Mutating a nanobody against an XRE family transcriptional regulator

The target is an XRE family transcriptional regulator from Comamonadaceae.

Target sequence: MESTPTTATKKVAADRHPLAVAFGEYLKTIRKDSDKSQAELAFDASMDRTYVSLLERGLSAPTLLVLDSLAKALGMTMTELMAGFEAQLPKNLRRTSVKRRINEASLAKTGADRPQGNRRSPLR

Starting nanobody, numbered sequentially along its chain: QLQLVESGGGLVQAGGSMRLSCAASRNIFNFVVGWHRQAPGKQRELVAKIRRDKTSYADSVKGRFTISRDNTKNTVYLQMNSLKVEDTAVYYCAAFHRSTGAYYWGQGTQVTVSS

Here is the predicted structure of the unmutated complex.
């Protein structure tokens, strides 16, 4: 009589997605830059203390709602949070920007209607 | 240890006002104290927070809610004005000690805003 193996549970616990690991490292950095402990961030985001630890270790990937709660707790918009994350991603996780292509095509389409800013236009 | 007891919840009509109290079992001057709320089917959220003289609020309640404290009574208050149906939730008092990382929760008080 042999007991059922438990290997599936152990394998799931060992797997960490590279993007979740990268986000966890980023979250740790901005949390520390905000002078917050893991417990303090959890308090501000109305999360369990251990959940912030799991995120920072890349053992859980945040949902959209979790990202929103973290952004609010850190005093930023979700756009700001994710832009900061993308800006510090390792090269092997980065993608070519589509924004540059779209902006140039839009300007070419309008031709005569150019932004009036002396620096980069507000249309950006 | 720290015990927190909320009071002051109940039923109120939209546009009305209500004041919640959070009585602490001992001095809370060195704690961050906040009010969280959880509406049916929604995630719990921080509504207001106070540390010494610094306060902060969720955008959804700015200008309508005011957090304050009375250290002589070890009590934190949430004054809620211009109440809306979407303010209906269980409101929890919570306190956090920055140096130790400990934090404590009250049992919650129901606020129901009827139209």
């Amino acid at each position: 009589m042999e007991s059922t193996p438990t290997t599936a549970t152990k394998k799931v616990a060992a797997d960490r997605h590279p993007l979740a690991v990268a986000f966890g490292e980023y979250l740790k950095t901005i949390r520390k830059d905000s002078d917050k402990s893991q417990a303090e961030l959890a308090f501000d985001a109305s999360m369990d203390r251990t959940y912030v630890s799991l995120l920072e270790r890349g053992l859980s990937a945040p949902t959209l709602l979790v990202l929103d709660s973290l952004a609010k707790a850190l005093g930023m918009t979700m756009t700001e949070l994710m832009a900061g994350f993308e800006a510090q991603l390792p090269k092997n996780l980065r993608r070519t920007s589509v924004k540059r292509r779209i902006n140039e095509a839009s300007l070419a389409k309008t031709g005569a209607d150019r932004p009036q800013g002396n620096r980069r236009s507000p249309l950006r | 240890q720290l015990q927190l007891v909320e009071s002051g919840g109940g039923l109120v009509q939209a546009g009305g006002s209500m004041r919640l109290s959070c009585a602490a079992s001992r001095n809370i001057f060195n704690f961050v104290v906040g009010w969280h709320r959880q509406a049916p089917g929604k995630q719990r959220e921080l509504v207001a927070k106070i540390r010494r003289d610094k306060t902060s609020y969720a955008d959804s309640v700015k200008g309508r809610f005011t957090i304050s404290r009375d250290n002589t009574k070890n009590t934190v208050y949430l004054q809620m004005n211009s109440l809306k149906v979407e303010d209906t939730a269980v409101y929890y008092c919570a306190a956090f000690h920055r140096s130790t990382g400990a934090y404590y929760w009250g049992q919650g008080t129901q606020v129901t805003v009827s139209s």

All structures and binding effects here are computational predictions, not experimental measurements.

Does predicted binding rise after mutating the binder's Val32 to Ile and Gly101 to Asp? Yes, it rises. In CDR1, Val32 only grazes the target's Phe43, whereas the longer Ile packs against it. In CDR3, Asp101 keeps the backbone hydrogen bond that Gly makes to target Arg49, adds a hydrogen bond to target Ser37 and rests on target Ala39. Either the fuller hydrophobic packing or the new polar contact could account for the gain. Both mutations are carried forward.

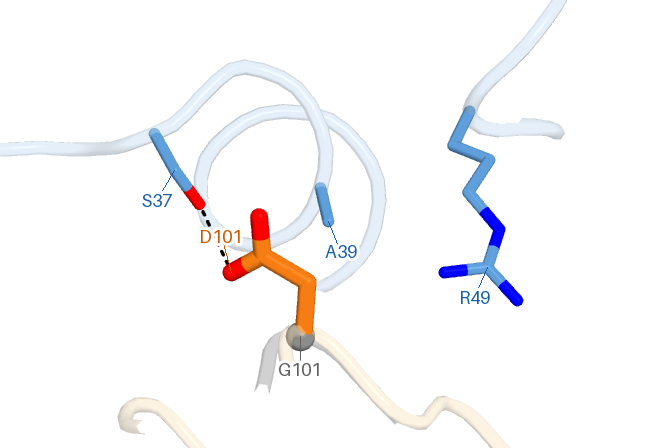
Gly101 to Asp is shown with target Ser37, Ala39 and Arg49, with the old residue in gray, the new in orange and the target's in blue. The close-ups each come from a single predicted structure, whose polar contacts are dashed; the text follows the consensus of the predictions, so the two can differ.

Would Phe29 to Ala and Arg51 to Tyr make the binder better? Probably, yes: predicted binding improves on the best design so far. Position 29, in CDR1, has no stable target contact either way. In CDR2, Arg51 brushes target Glu40, while Tyr makes no lasting contact. The binder's Arg98 also loses its salt bridge to target Asp35, so the contacts do not explain the gain. Both mutations are kept.

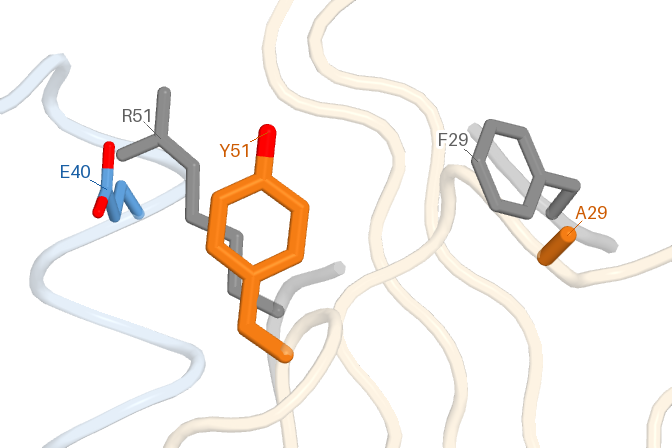
Arg51 to Tyr and Phe29 to Ala are shown with target Glu40.

Is binding lost on mutating the binder's Tyr103 to Phe? No, it is predicted to be preserved. Both rings pack against target Phe43 from CDR3, but Phe lacks the hydroxyl, and the hydrogen bond to the backbone of target Met47 disappears. Binder Gln43 loses its hydrogen bond to the backbone of target Leu65, while binder Arg98 regains its salt bridge to target Asp35. The hydroxyl seems dispensable, but with no gain the mutation is set aside.

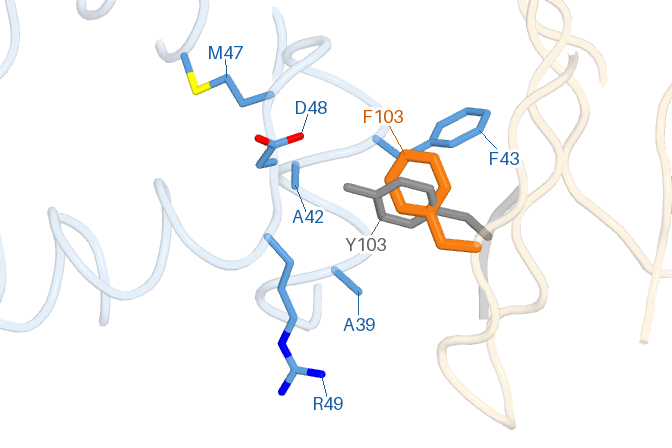
Tyr103 to Phe is shown with target residues including Phe43, Met47 and Arg49.

Does the binder tolerate Asp101 to Phe without loss of affinity? No, predicted affinity drops sharply. Asp101 hydrogen-bonds to target Ser37 and lies against target Ala39, whereas the Phe variant cannot be placed reliably on the target. Gly also allows a complex to form, so a bulky nonpolar ring at this partly polar site may be a greater problem than the missing hydrogen bond. Asp101 stays.

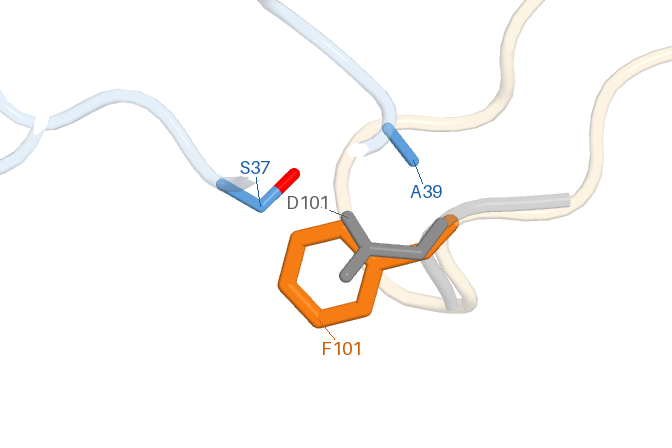
Asp101 to Phe is overlaid on the earlier design's pose beside target Ser37 and Ala39.

How would you characterise binding after mutating the binder's Phe96 to Thr and Arg98 to Ser? It is predicted to be severely impaired. In CDR3, Phe96 spans target Ala39, Glu40 and Phe43, while the small Thr reaches only Phe43. Ser98 cannot replace the salt bridge to target Glu40, and merely skims that residue and target Ser37. New packing by binder Ile32 and Leu46 does not appear to compensate. Either mutation could be responsible, and neither is kept.

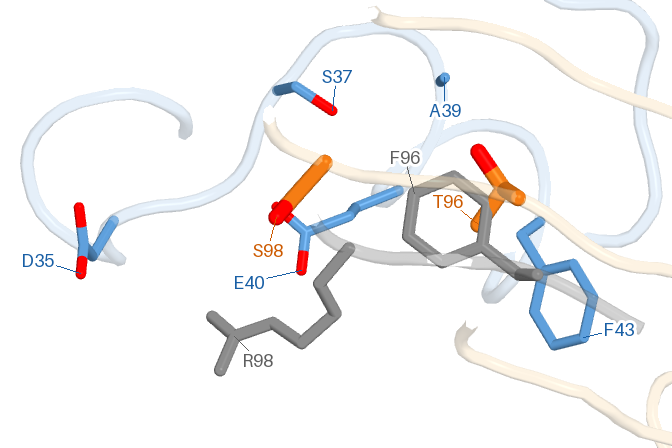
Phe96 to Thr and Arg98 to Ser are shown with target Asp35, Ser37, Ala39, Glu40 and Phe43.

Would you expect Val33 to Ile and Gly34 to Ile to help this binder engage the target? No, they are predicted to hinder engagement greatly. Both original CDR1 residues lie just within reach of target Phe43, and the variant has no dependable bound structure. The added bulk may crowd the interface or disturb the nanobody's fold, though this round cannot separate the two mutations. Both are dropped.

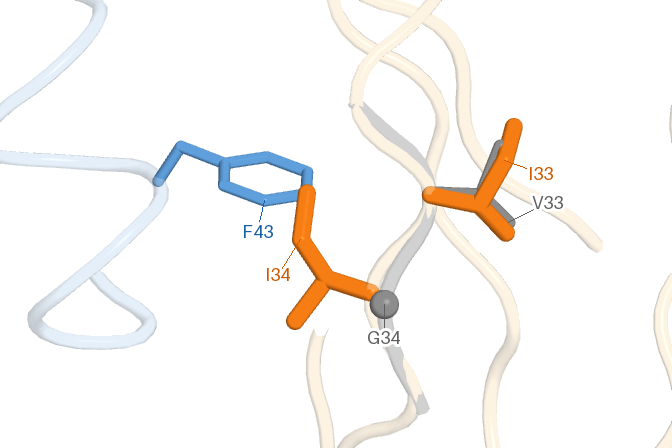
Val33 to Ile and Gly34 to Ile are overlaid on the earlier design's pose beside target Phe43.

Does predicted binding rise after mutating the binder's Phe96 to Tyr and Arg98 to Glu? No, it falls. Tyr96 still packs against target Ala39 and Phe43 but no longer against Glu40. Glu98 loses the salt bridge to target Glu40 and finds no steady partner, plausibly because like charges repel. Binder Asp101 trades its packing against target Ala39 for a salt bridge to target Arg49. The best design so far is unchanged.

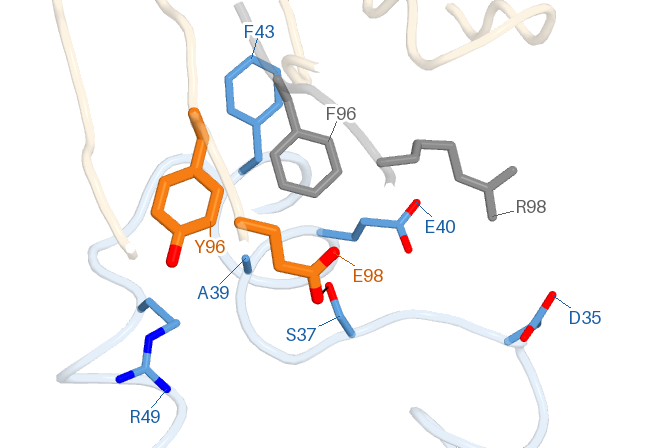
Phe96 to Tyr and Arg98 to Glu are shown with target residues including Ala39, Glu40, Phe43 and Arg49.

Would Ala95 to Phe and Arg98 to Asn make the binder better? Probably not; it looks far worse in the prediction. In CDR3, Ala95 lightly touches target Phe43 and Arg98 pairs with target Glu40, but no trustworthy complex emerges once they are replaced. The short, neutral Asn cannot form that salt bridge, and Phe may be too large for position 95. Neither mutation is retained.

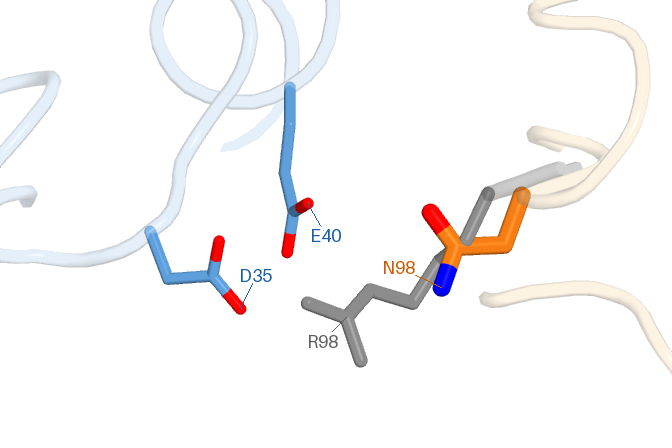
Arg98 to Asn is overlaid on the earlier design's pose beside target Asp35 and Glu40.

Is binding lost on mutating the binder's Tyr103 to Ser? No, the prediction shows a gain. Ser gives up the hydrogen bond to the backbone of target Met47 and most of the contact with target Phe43. Binder Gln43 leaves target Leu65, and binder Lys49 stops packing against target Phe43. The salt bridge from binder Arg98 to target Asp35 returns, but it also returns with Phe103, which brings no gain. A smaller residue may let CDR3 settle more comfortably, although the contacts do not establish this. Ser103 joins the best design so far.

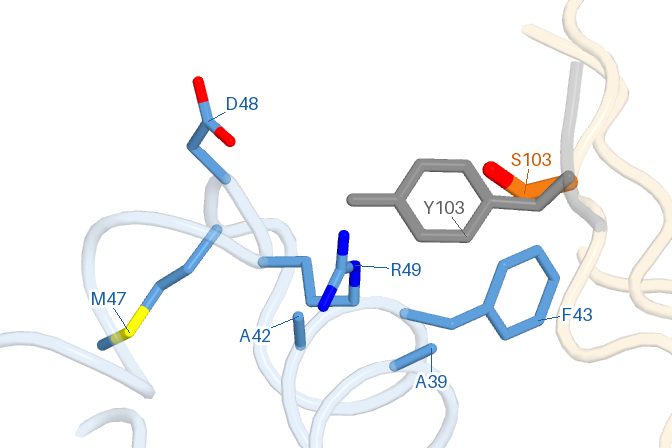
Tyr103 to Ser is shown with target residues including Phe43, Met47 and Arg49.

Does the binder tolerate Ala95 to Gly and Phe96 to Trp without loss of affinity? No, much of the predicted affinity is lost. Position 95 stays in marginal contact with target Phe43. Trp96 covers target Ala39 and Phe43 but not Glu40, and binder Arg98 loses its bonds to target Asp35 and its packing against target Glu40. Gains elsewhere include a salt bridge from binder Asp101 to target Arg49. The larger ring or the more flexible Gly may shift the loop, and both are discarded.

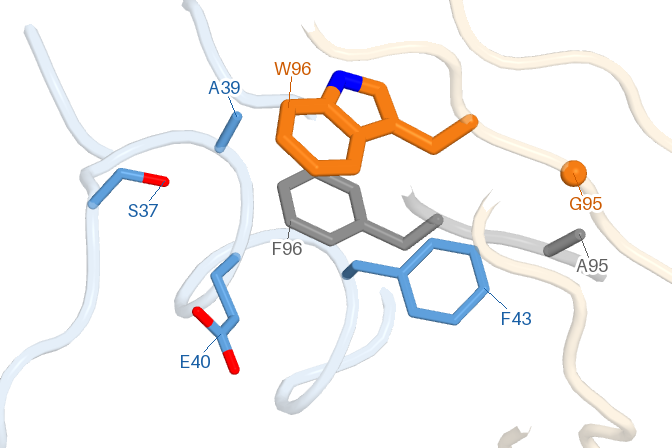
Phe96 to Trp and Ala95 to Gly are shown with target Ser37, Ala39, Glu40 and Phe43.

What is the binding outcome of mutating the binder's Ala94 to Trp? Modelled binding is severely impaired. Ala94, at the start of CDR3, sits directly against target Phe43, and the Trp variant finds no convincing bound position. A space that suits a methyl group probably cannot hold a double ring. Ala94 stays.

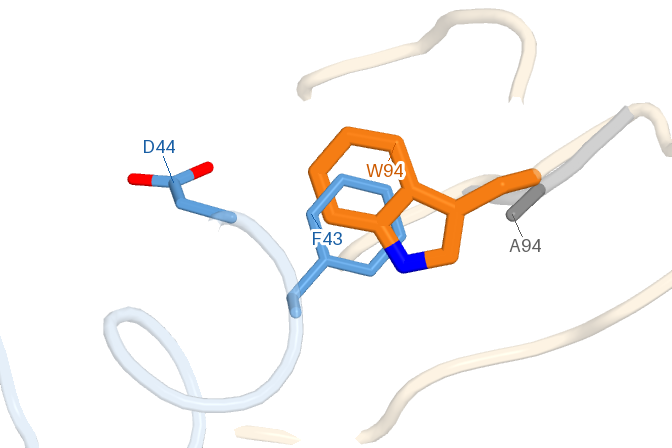
Ala94 to Trp is overlaid on the earlier design's pose beside target Phe43 and Asp44.

Would you expect Arg52 to Gly and Ser99 to Ala to help this binder engage the target? No, predicted engagement seems unaffected. Neither position 52 in CDR2 nor position 99 in CDR3 holds a steady target contact before or after, which fits the flat result. The pair is not adopted.

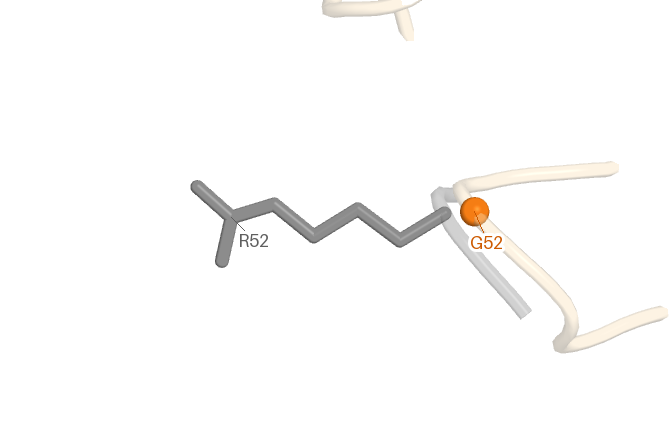
Arg52 to Gly is shown, with no target residue close enough to draw.

Does predicted binding rise after mutating the binder's Lys49 to Tyr? No, it falls steeply. Lys49, in CDR2, packs against target Asp44 and forms a salt bridge with it, despite lying near the positive charge of target Lys36. Tyr removes that possible repulsion but makes no stable contact. The pairing with target Asp44 appears to be worth much more than the like charge costs, and Lys49 stays.

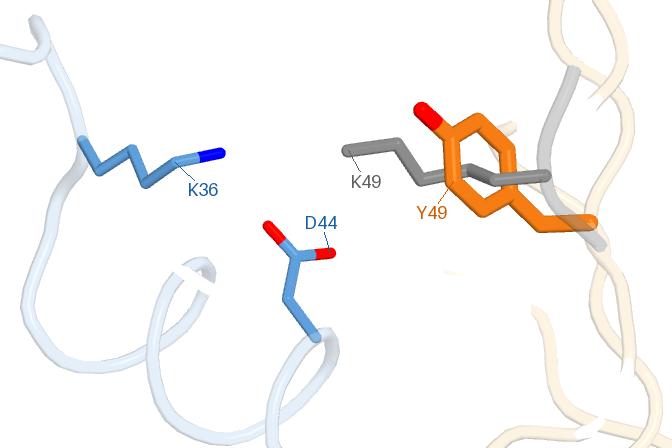
Lys49 to Tyr is shown with target Lys36 and Asp44.

Would Arg52 to Gly and Ser56 to Asp make the binder better? Probably not; predicted binding looks unchanged. These CDR2 positions have no lasting contact with the target in either form, so the shift toward negative charge probably goes unfelt at the interface. The best design so far stands.

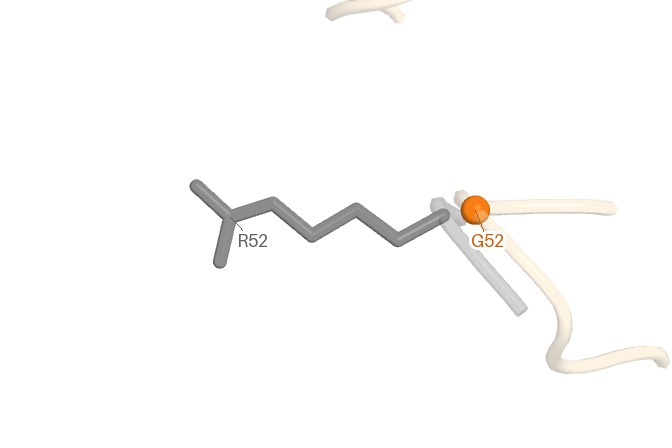
Arg52 to Gly is shown without target residues, as none lies near enough.

Is binding lost on mutating the binder's His97 to Asn and Asp101 to Lys? No, it is predicted to be preserved. Position 97, in CDR3, has no steady partner with either residue. Lys101 replaces the hydrogen bond to target Ser37 and the contact with target Ala39 with packing against Ser37. A negative charge therefore seems unnecessary here, and a flexible polar side chain may fit where Phe does not. Neither mutation is carried forward.

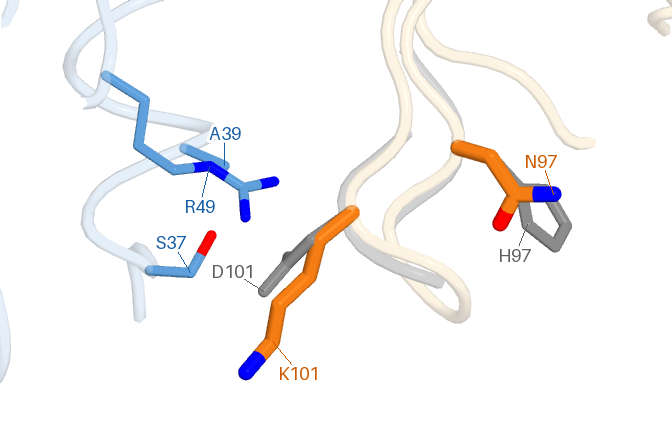
Asp101 to Lys and His97 to Asn are shown with target Ser37, Ala39 and Arg49.

Does the binder tolerate Ala95 to Val and Phe96 to Lys without loss of affinity? No, the computed loss is large. Ala95 grazes target Phe43 and Phe96 covers target Ala39, Glu40 and Phe43, whereas the variant yields no reliable complex. Lys would put a charge where a ring packs, and the branched Val could crowd its neighbours. This round cannot say which matters more, and both are dropped.

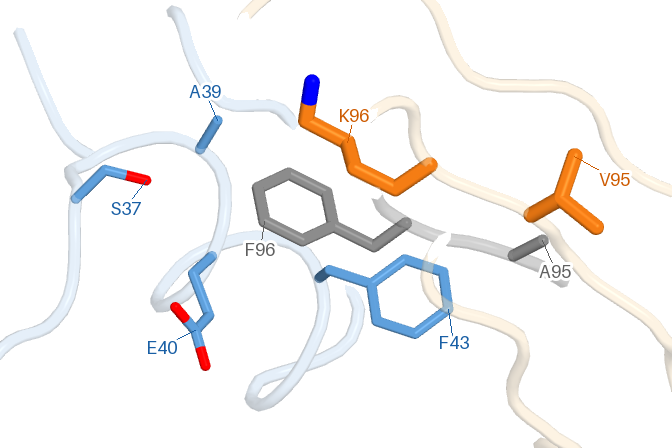
Phe96 to Lys and Ala95 to Val are shown with target Ser37, Ala39, Glu40 and Phe43.

How would you characterise binding after mutating the binder's Ala94 to Leu? It is predicted to be impaired. Leu packs against target Phe43 as Ala does, so no lost contact explains the decline. Together with the larger loss for Trp, it suggests a tight space where the penalty grows with size. Ala94 is retained.

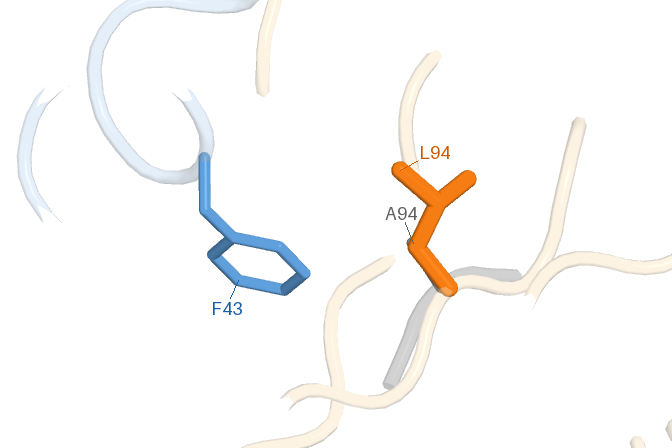
Ala94 to Leu is shown with target Phe43.

The best design overall carries Phe29 to Ala, Val32 to Ile, Arg51 to Tyr, Gly101 to Asp and Tyr103 to Ser. It is predicted to bind far better than the starting nanobody, and its interface is modelled with confidence.

Final sequence: QLQLVESGGGLVQAGGSMRLSCAASRNIANFIVGWHRQAPGKQRELVAKIYRDKTSYADSVKGRFTISRDNTKNTVYLQMNSLKVEDTAVYYCAAFHRSTDASYWGQGTQVTVSS

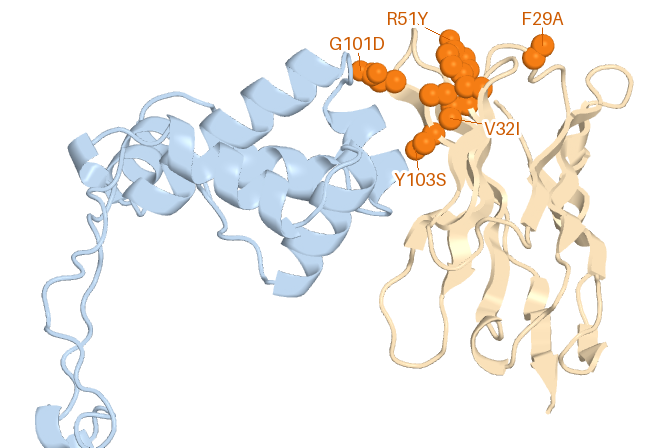
The whole final complex is shown with the target in pale blue, the binder in pale orange and the side chains that differ from the start as orange spheres.

The predictions favor a binder that fits closely around the target's helical Phe43, using an aliphatic Ile32, a small Ala94 and an aromatic Phe96. They also favor positive side chains facing the target's acidic residues, with binder Lys49 at target Asp44 and binder Arg98 at target Asp35 and Glu40. Single mutations support the binder's Ala94 and Lys49, while the evidence for its Ile32, Phe96 and Arg98 comes from paired changes. Binder framework residues His36, Gln43 and Leu46 meet target Ser46, Ser69 and Asp44 respectively, but are untested.

Elsewhere on the binder, the predictions favor a small Ser over an aromatic ring at position 103, and accept Asp or Lys at 101, near target Ser37. They argue against Phe at 101, added bulk at 94 and probably at 33, 34 and 95, and changes that give up Phe96 or the positive charges at 49 and 98.